The target is an NTPase from Ignavibacteria: MAELLIFTGPVKSGKTTELMQWASTKKNIDGIFQPIIEEKRFLYHITSKTLKQFEADKKINVVEIGNYKLLQESFDWAKNILMRALEQPLDYLIIDEVGPLELEGKGLEPTITELLRNEKKFLGKIIFVVRESLLDKFIQHYKLETKYNLFKT

The starting design is a 79-residue minibinder: MARESSKGLTKKQRARRAARELFEIIKAQPGARKEFLKFLSKNHSHDNKIVREVLKALKFSKEAAKEFEKELKKLLEKA

In silico complex, binder last:
Amino acid sequence: MAELLIFTGPVKSGKTTELMQWASTKKNIDGIFQPIIEEKRFLYHITSKTLKQFEADKKINVVEIGNYKLLQESFDWAKNILMRALEQPLDYLIIDEVGPLELEGKGLEPTITELLRNEKKFLGKIIFVVRESLLDKFIQHYKLETKYNLFKT
Amino acid sequence: MARESSKGLTKKQRARRAARELFEIIKAQPGARKEFLKFLSKNHSHDNKIVREVLKALKFSKEAAKEFEKELKKLLEKA
């Protein structure tokens, strides 16, 4: 029912900025971006125009990946936003970015799985941002081999 | 892609770069510029929730925070 789109590209290819600019031209759109400011990760929520710290300062209540510490609180905030967005009459829902944490059942999980399973109620297009190096694993993990199109701005 | 390393940057240079990076986010959101211009006219830049979150997260000193706000206001006024 919902159309699945994947926006992919190399690391540091400007995907977030490009997608944010594209999103600004759309009506009935919501989602989460992960901008970087001064080498620290944030989350940005479109409809509330809210920026929230994502990269933790301390090793308290965090999810670790590589050399990064990411706040569990911020993951929880984003997951709640995305689940509520499914109940809205949106044309587009953006998730920037889905990465290795979600493939391990962490980060934005179980929300990503529920977005994919709950598509029958959501009639809009879901845009996942996924690094090109992770694309094949993402497709295999969620069993999407014939169920998506590549997104182009 | 155009993110610069912080190696060798002064505190003020880091603050100005952060302002430019935030401005790119604001610029990508057409309604956001109007909202930021409103708070500049009120001379209460600290009351903007986005600016407050960035300043809190980056832990700028008072001097660096003033430089950040000055640069951000300059960019918004030119746009």

The target site combines a largely nonpolar patch (Met20, Pro35, Ile37, Phe42, Tyr44, Leu51) with the acidic loop residues Glu38 and Glu39 and several lysines. The binder meets it mainly through its first and third helices. All structures and verdicts here come from computation, not measurement. Each variant is made from, and compared with, the best design so far, called the template.

What verdict would you give Glu53→Lys + Val54→Ser? In the binder's third helix, Glu53 touches target Lys52 and hydrogen-bonds to the backbone of target Gln53, while Val54 rests on target Ile37.

Unfavourable; predicted binding goes down. Ser54 touches target Leu51 instead, and Lys53 only grazes it. Losing a hydrogen bond and a nonpolar contact may explain the drop.

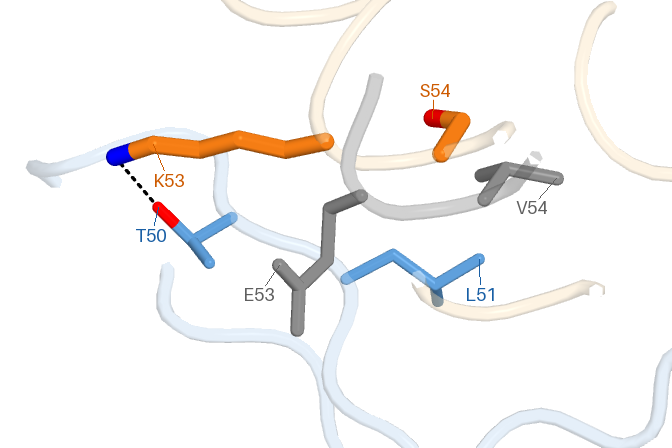
Glu53→Lys + Val54→Ser near target Thr50 and Leu51, with the old binder overlaid on the new pose; old side chains are gray, new ones orange and target residues blue. In every panel, a dashed line is a polar contact in that particular model; some don't hold up in repeat predictions, and the text doesn't count them.

Is Gln29→Asn + Val54→Ile likely to harm binding? Binder Gln29, in a loop, lies against target Tyr44, and Val54 against target Ile37.

Yes, it is predicted to be harmful. Asn29 trades Tyr44 for target Lys49 and the Ile46 backbone, while Ile54 adds target Phe42 and Leu51. Hydrogen bonds to target Ser24 and Ser48 disappear, suggesting that the new contacts disturb the fit elsewhere.

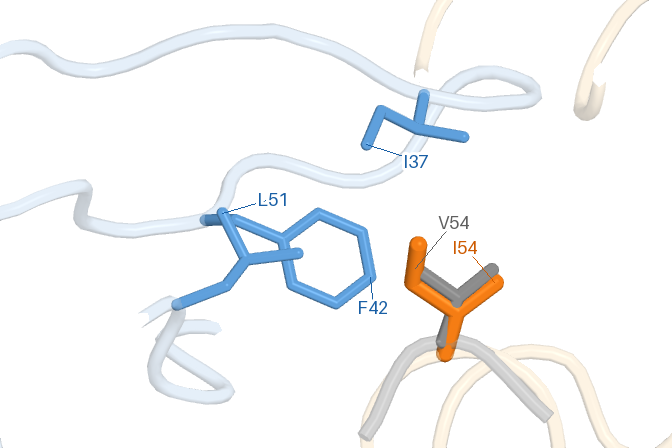
Val54→Ile with target Ile37, Phe42 and Leu51.

Is Glu4→Tyr + Arg14→Glu neutral for binding? Glu4, in the binder's opening loop, brushes target Glu39, and Arg14, in the first helix, touches target Glu38.

Yes, it is predicted to be about neutral. Tyr4 stays marginal, Glu14 sits near the like-charged Glu38, and binder Arg17 loses its salt bridge to Glu39. The contacts do not explain why this costs so little.

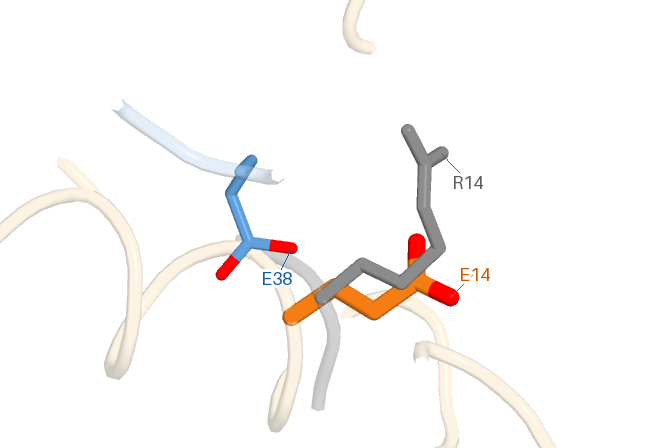
Arg14→Glu with target Glu38.

How would you judge Ala18→Arg + Leu58→Asn? Binder Ala18 (first helix) and Leu58 (third helix) both touch target Glu38, and Leu58 also meets target Lys40.

Very unfavourable; predicted binding falls sharply, and the binder cannot be placed reliably. Arginine may be too large for alanine's space, or polar asparagine may fail to replace leucine's packing.

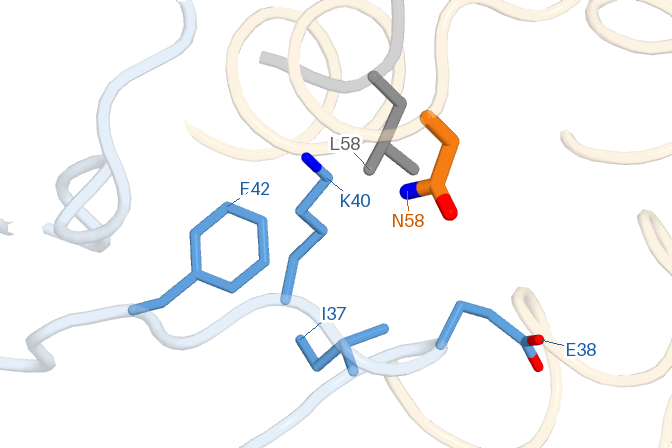
Leu58→Asn with target Ile37, Glu38, Lys40 and Phe42.

Is Glu21→Gln + Ile50→Leu likely to hurt binding? In the binder's first helix, Glu21 touches target Ile37 and hydrogen-bonds to the backbone of target Glu38, near that residue's negative charge. Ile50, in the third helix, contacts target Leu51.

No, it is predicted to help, and this variant becomes the template. Gln21 keeps both contacts without the charge, Leu50 adds target Thr50, and the binder's opening loop gains contacts with target Lys12 and Glu39. Relieved repulsion and better packing are both plausible, but neither change is tested alone.

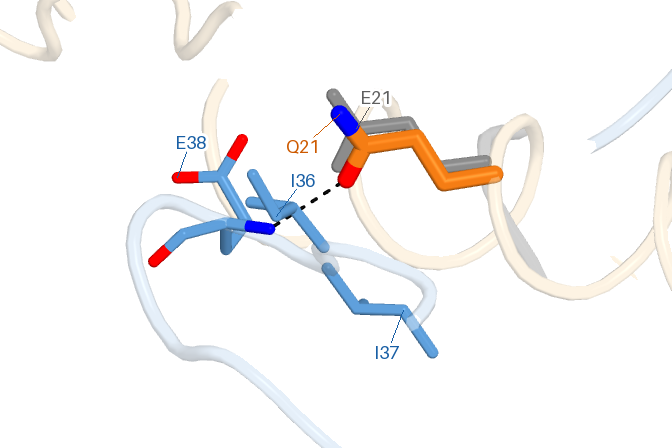
Glu21→Gln with target Ile36, Ile37 and Glu38.

Is Arg14→Tyr + Glu53→Leu neutral as far as binding goes? Binder Arg14 touches target Glu38, while Glu53 now lies against target Phe42, Leu51 and Lys52 and bonds to the Gln53 backbone.

No, it is predicted to be highly detrimental, leaving no dependable model of the complex. Leucine's side chain cannot make glutamate's hydrogen bond, a possible cause, though the tyrosine may contribute.

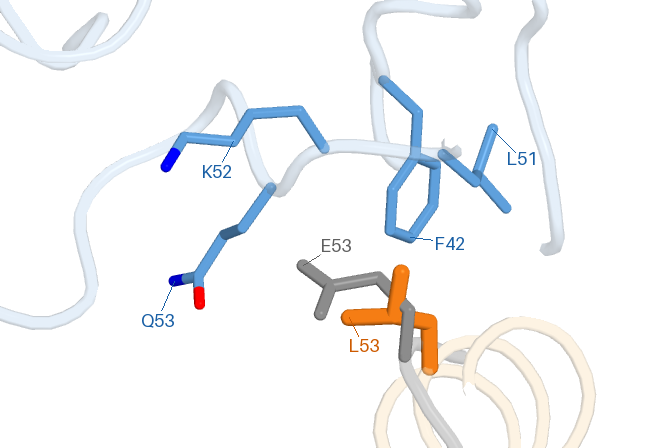
Glu53→Leu with target Phe42, Leu51, Lys52 and Gln53.

What is your verdict on Arg3→Leu + Glu4→Asn? Binder Arg3 touches target Ile36, Glu39 and Tyr68 and forms a salt bridge with Glu55, close to the target's positive Arg41. Binder Glu4 skims Glu39.

Neutral; predicted binding is essentially flat. Neither new residue holds a lasting contact, which suggests that this end of the loop contributes little overall.

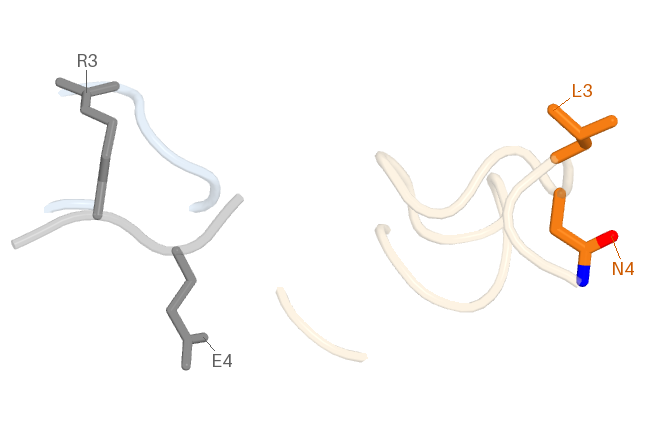
Arg3→Leu + Glu4→Asn, with the old binder overlaid on the new pose and no target residue near enough to draw.

Would Ser5→Asn + Pro30→Leu harm binding? Both sit in binder loops, where Ser5 grazes target Glu39 and Pro30 rests on target Ser24.

Yes, the predicted harm is severe, and no trustworthy bound arrangement emerges. Rigid proline may shape the turn after the first helix, but the two changes cannot be separated.

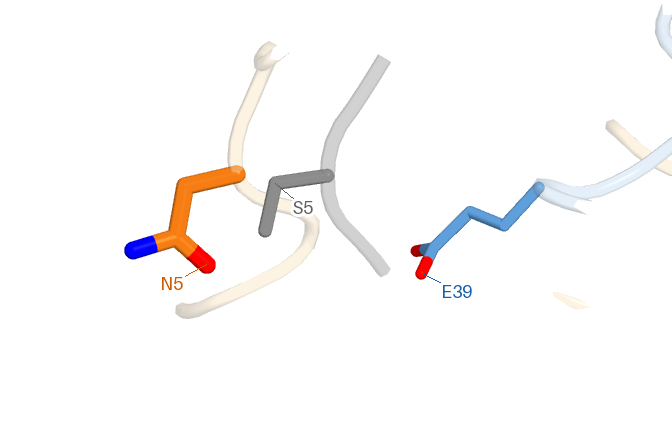
Ser5→Asn near target Glu39, with the variant overlaid on the template's pose.

Is Ala2→Ser + Arg3→Lys a neutral pair? Binder Ala2 touches target Lys12, and Arg3 reaches target Ile36, Glu39, Glu55 and Tyr68.

Yes, predicted binding hardly moves. Ser2 still touches Lys12, and Lys3 keeps the Glu55 salt bridge and the contacts with Glu39 and Tyr68, probably because it too is long and positive.

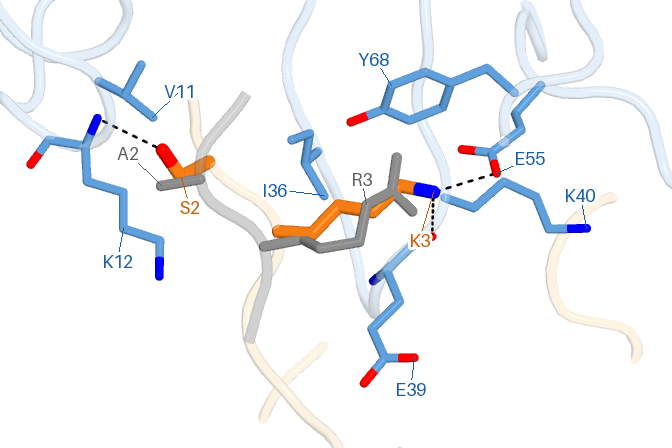
Ala2→Ser + Arg3→Lys with target residues including Lys12, Glu39, Glu55 and Tyr68.

How would you rate Ala2→Asp + Arg17→Val? Binder Ala2 meets target Lys12, while Arg17, in the first helix, forms salt bridges with target Glu38 and Glu39.

Neutral; computed binding stays about level. Asp2 has no stable partner and Val17 scarcely reaches Glu38. The salt bridges appear dispensable here, perhaps because water competes for such charges.

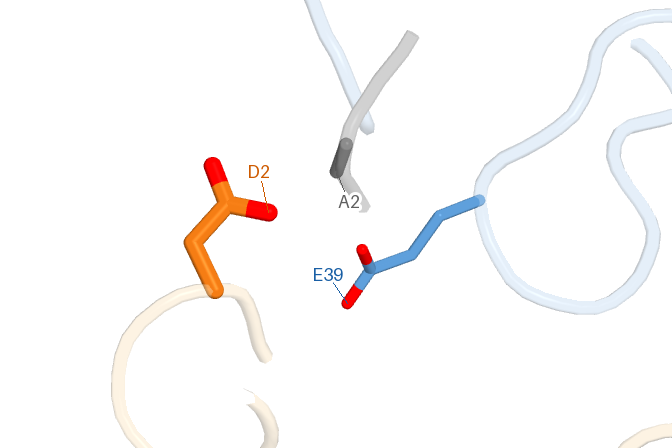
Ala2→Asp with target Glu39, the old binder overlaid on the new pose.

Is Ser6→Lys + Glu53→His likely to damage binding? Ser6, in the binder's opening loop, hydrogen-bonds to target Glu39 through both backbone and side chain. Binder Glu53 bonds to the target's Gln53 backbone.

Yes, a large loss is predicted. Lys6 lets go of the target, binder Ala2 and Arg3 lose contacts, and His53 bonds to the backbone of target Leu51 instead. Disrupting either polar anchor could be responsible.

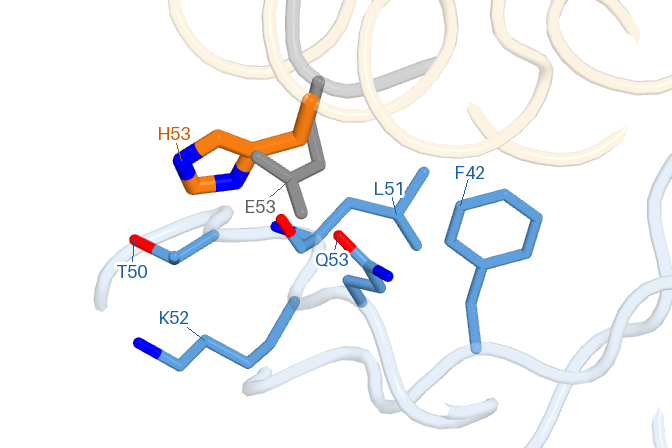
Glu53→His with target Phe42, Thr50, Leu51, Lys52 and Gln53.

Does Arg17→Met + Leu50→Val leave binding unchanged? Binder Arg17 pairs with target Glu38 and Glu39, and Leu50 covers target Thr50 and Leu51.

No, it is predicted to be detrimental. Met17 touches Glu38 without a salt bridge, and Val50 keeps only Leu51. Since an earlier variant tolerates losing Arg17, the shorter side chain at 50 is the likelier cause, though unproven.

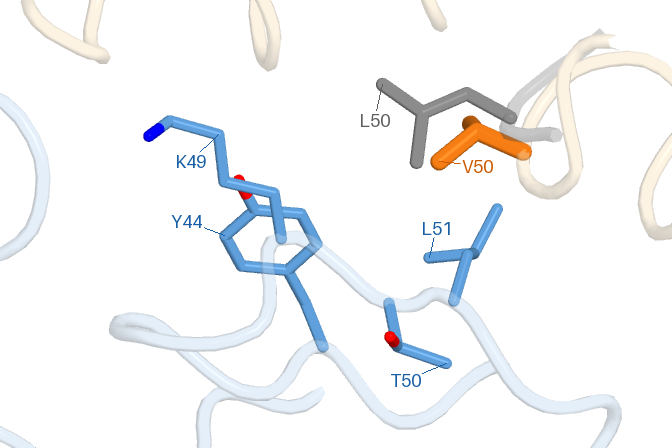
Leu50→Val with target Tyr44, Lys49, Thr50 and Leu51.

What verdict fits Glu4→Lys + Val54→Met? Binder Glu4 lightly touches target Glu39, and Val54 sits on target Ile37.

Strongly unfavourable; predicted binding drops steeply. Met54 spreads onto target Phe42 and Leu51, Lys4 makes no lasting contact, and binder Arg3 loses its bridge to target Glu55. Position 4 tolerates other changes, so excess bulk at 54 is suspect, although the charge reversal may also matter.

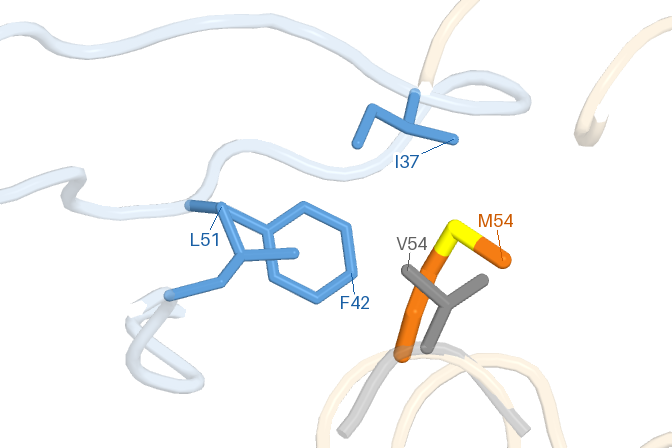
Val54→Met with target Ile37, Phe42 and Leu51.

Is Ala32→Met + Ser45→Ala likely to be harmful? Neither Ala32, in the binder's second helix, nor Ser45, in the following loop, consistently touches the target.

No, it is predicted to be beneficial, and this variant becomes the template. Met32 lies against target Lys49, which also gains a salt bridge from binder Glu35. Methionine plausibly suits the lysine's hydrocarbon stem. Ala45 stays out of contact but could help indirectly.

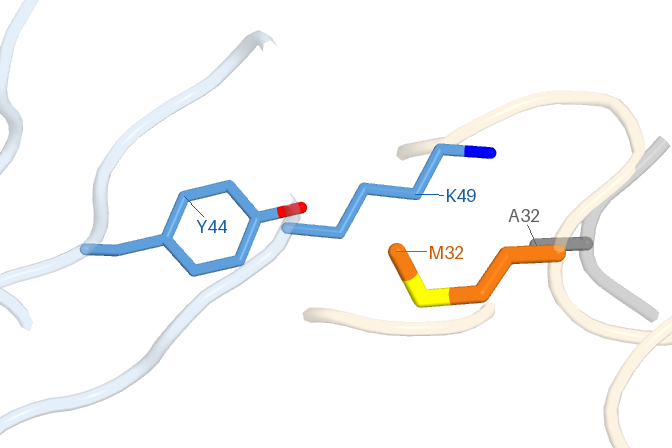
Ala32→Met with target Tyr44 and Lys49.

Is Ala18→Lys + Lys49→Ala neutral for binding? Binder Ala18 touches target Glu38. The binder's own Lys49, in the third helix, hydrogen-bonds to target Thr50 and the Ser48 backbone.

No, it is predicted to be very detrimental, and the binder's placement becomes uncertain. As with arginine, a long side chain may crowd position 18, while alanine at 49 cannot supply lysine's side-chain hydrogen bonds.

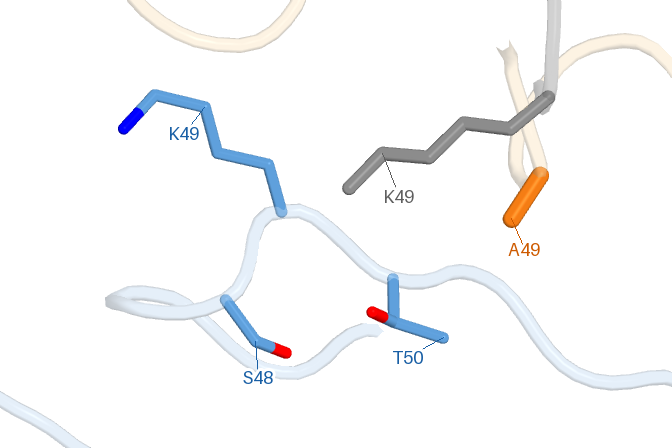
Binder Lys49→Ala with target Ser48, Lys49 and Thr50.

What verdict would you give Arg17→Lys + Leu50→Phe? In this template, Arg17 forms a salt bridge with target Glu38, and Leu50 touches target Thr50 and Leu51.

Unfavourable; modelled binding goes down. Lys17 only brushes Glu38. Phe50 contacts target Tyr44, Lys49 and Leu51, but binder Lys49 loses its bond to Thr50. The ring may be too bulky, though its effect is not isolated.

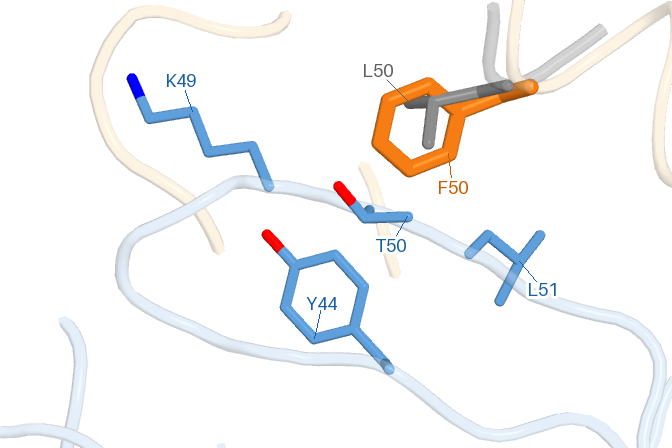
Leu50→Phe with target Tyr44, Lys49, Thr50 and Leu51.

The best design carries Glu21→Gln + Ala32→Met + Ser45→Ala + Ile50→Leu. Its interface is confidently modelled, and it is predicted to bind far better than the starting design: MARESSKGLTKKQRARRAARQLFEIIKAQPGMRKEFLKFLSKNHAHDNKLVREVLKALKFSKEAAKEFEKELKKLLEKA

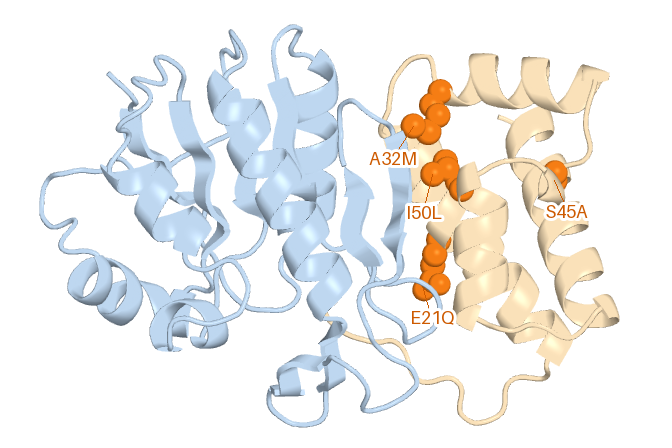
The final complex, with the target pale blue, the binder pale orange and the side chains at changed positions 21, 32, 45 and 50 as orange spheres.

Although every change is tried with a partner, the predictions favour a consistent pattern. Facing target Ile37 and Glu38, they favour a small residue at binder position 18, an uncharged hydrogen-bonding one at 21, valine at 54 and leucine at 58. Along target Lys49 to Gln53, they favour methionine at 32, leucine at 50, and hydrogen bonds from binder Lys49 and Glu53. Binder Ser6 and Pro30 seem worth keeping, whereas positions 2 to 4, 14 and 17 accept some substitutions. The predictions argue against long positive side chains at 18, replacing Glu53, and going either smaller or larger at 50 and 54, even when the larger residue touches more of the target.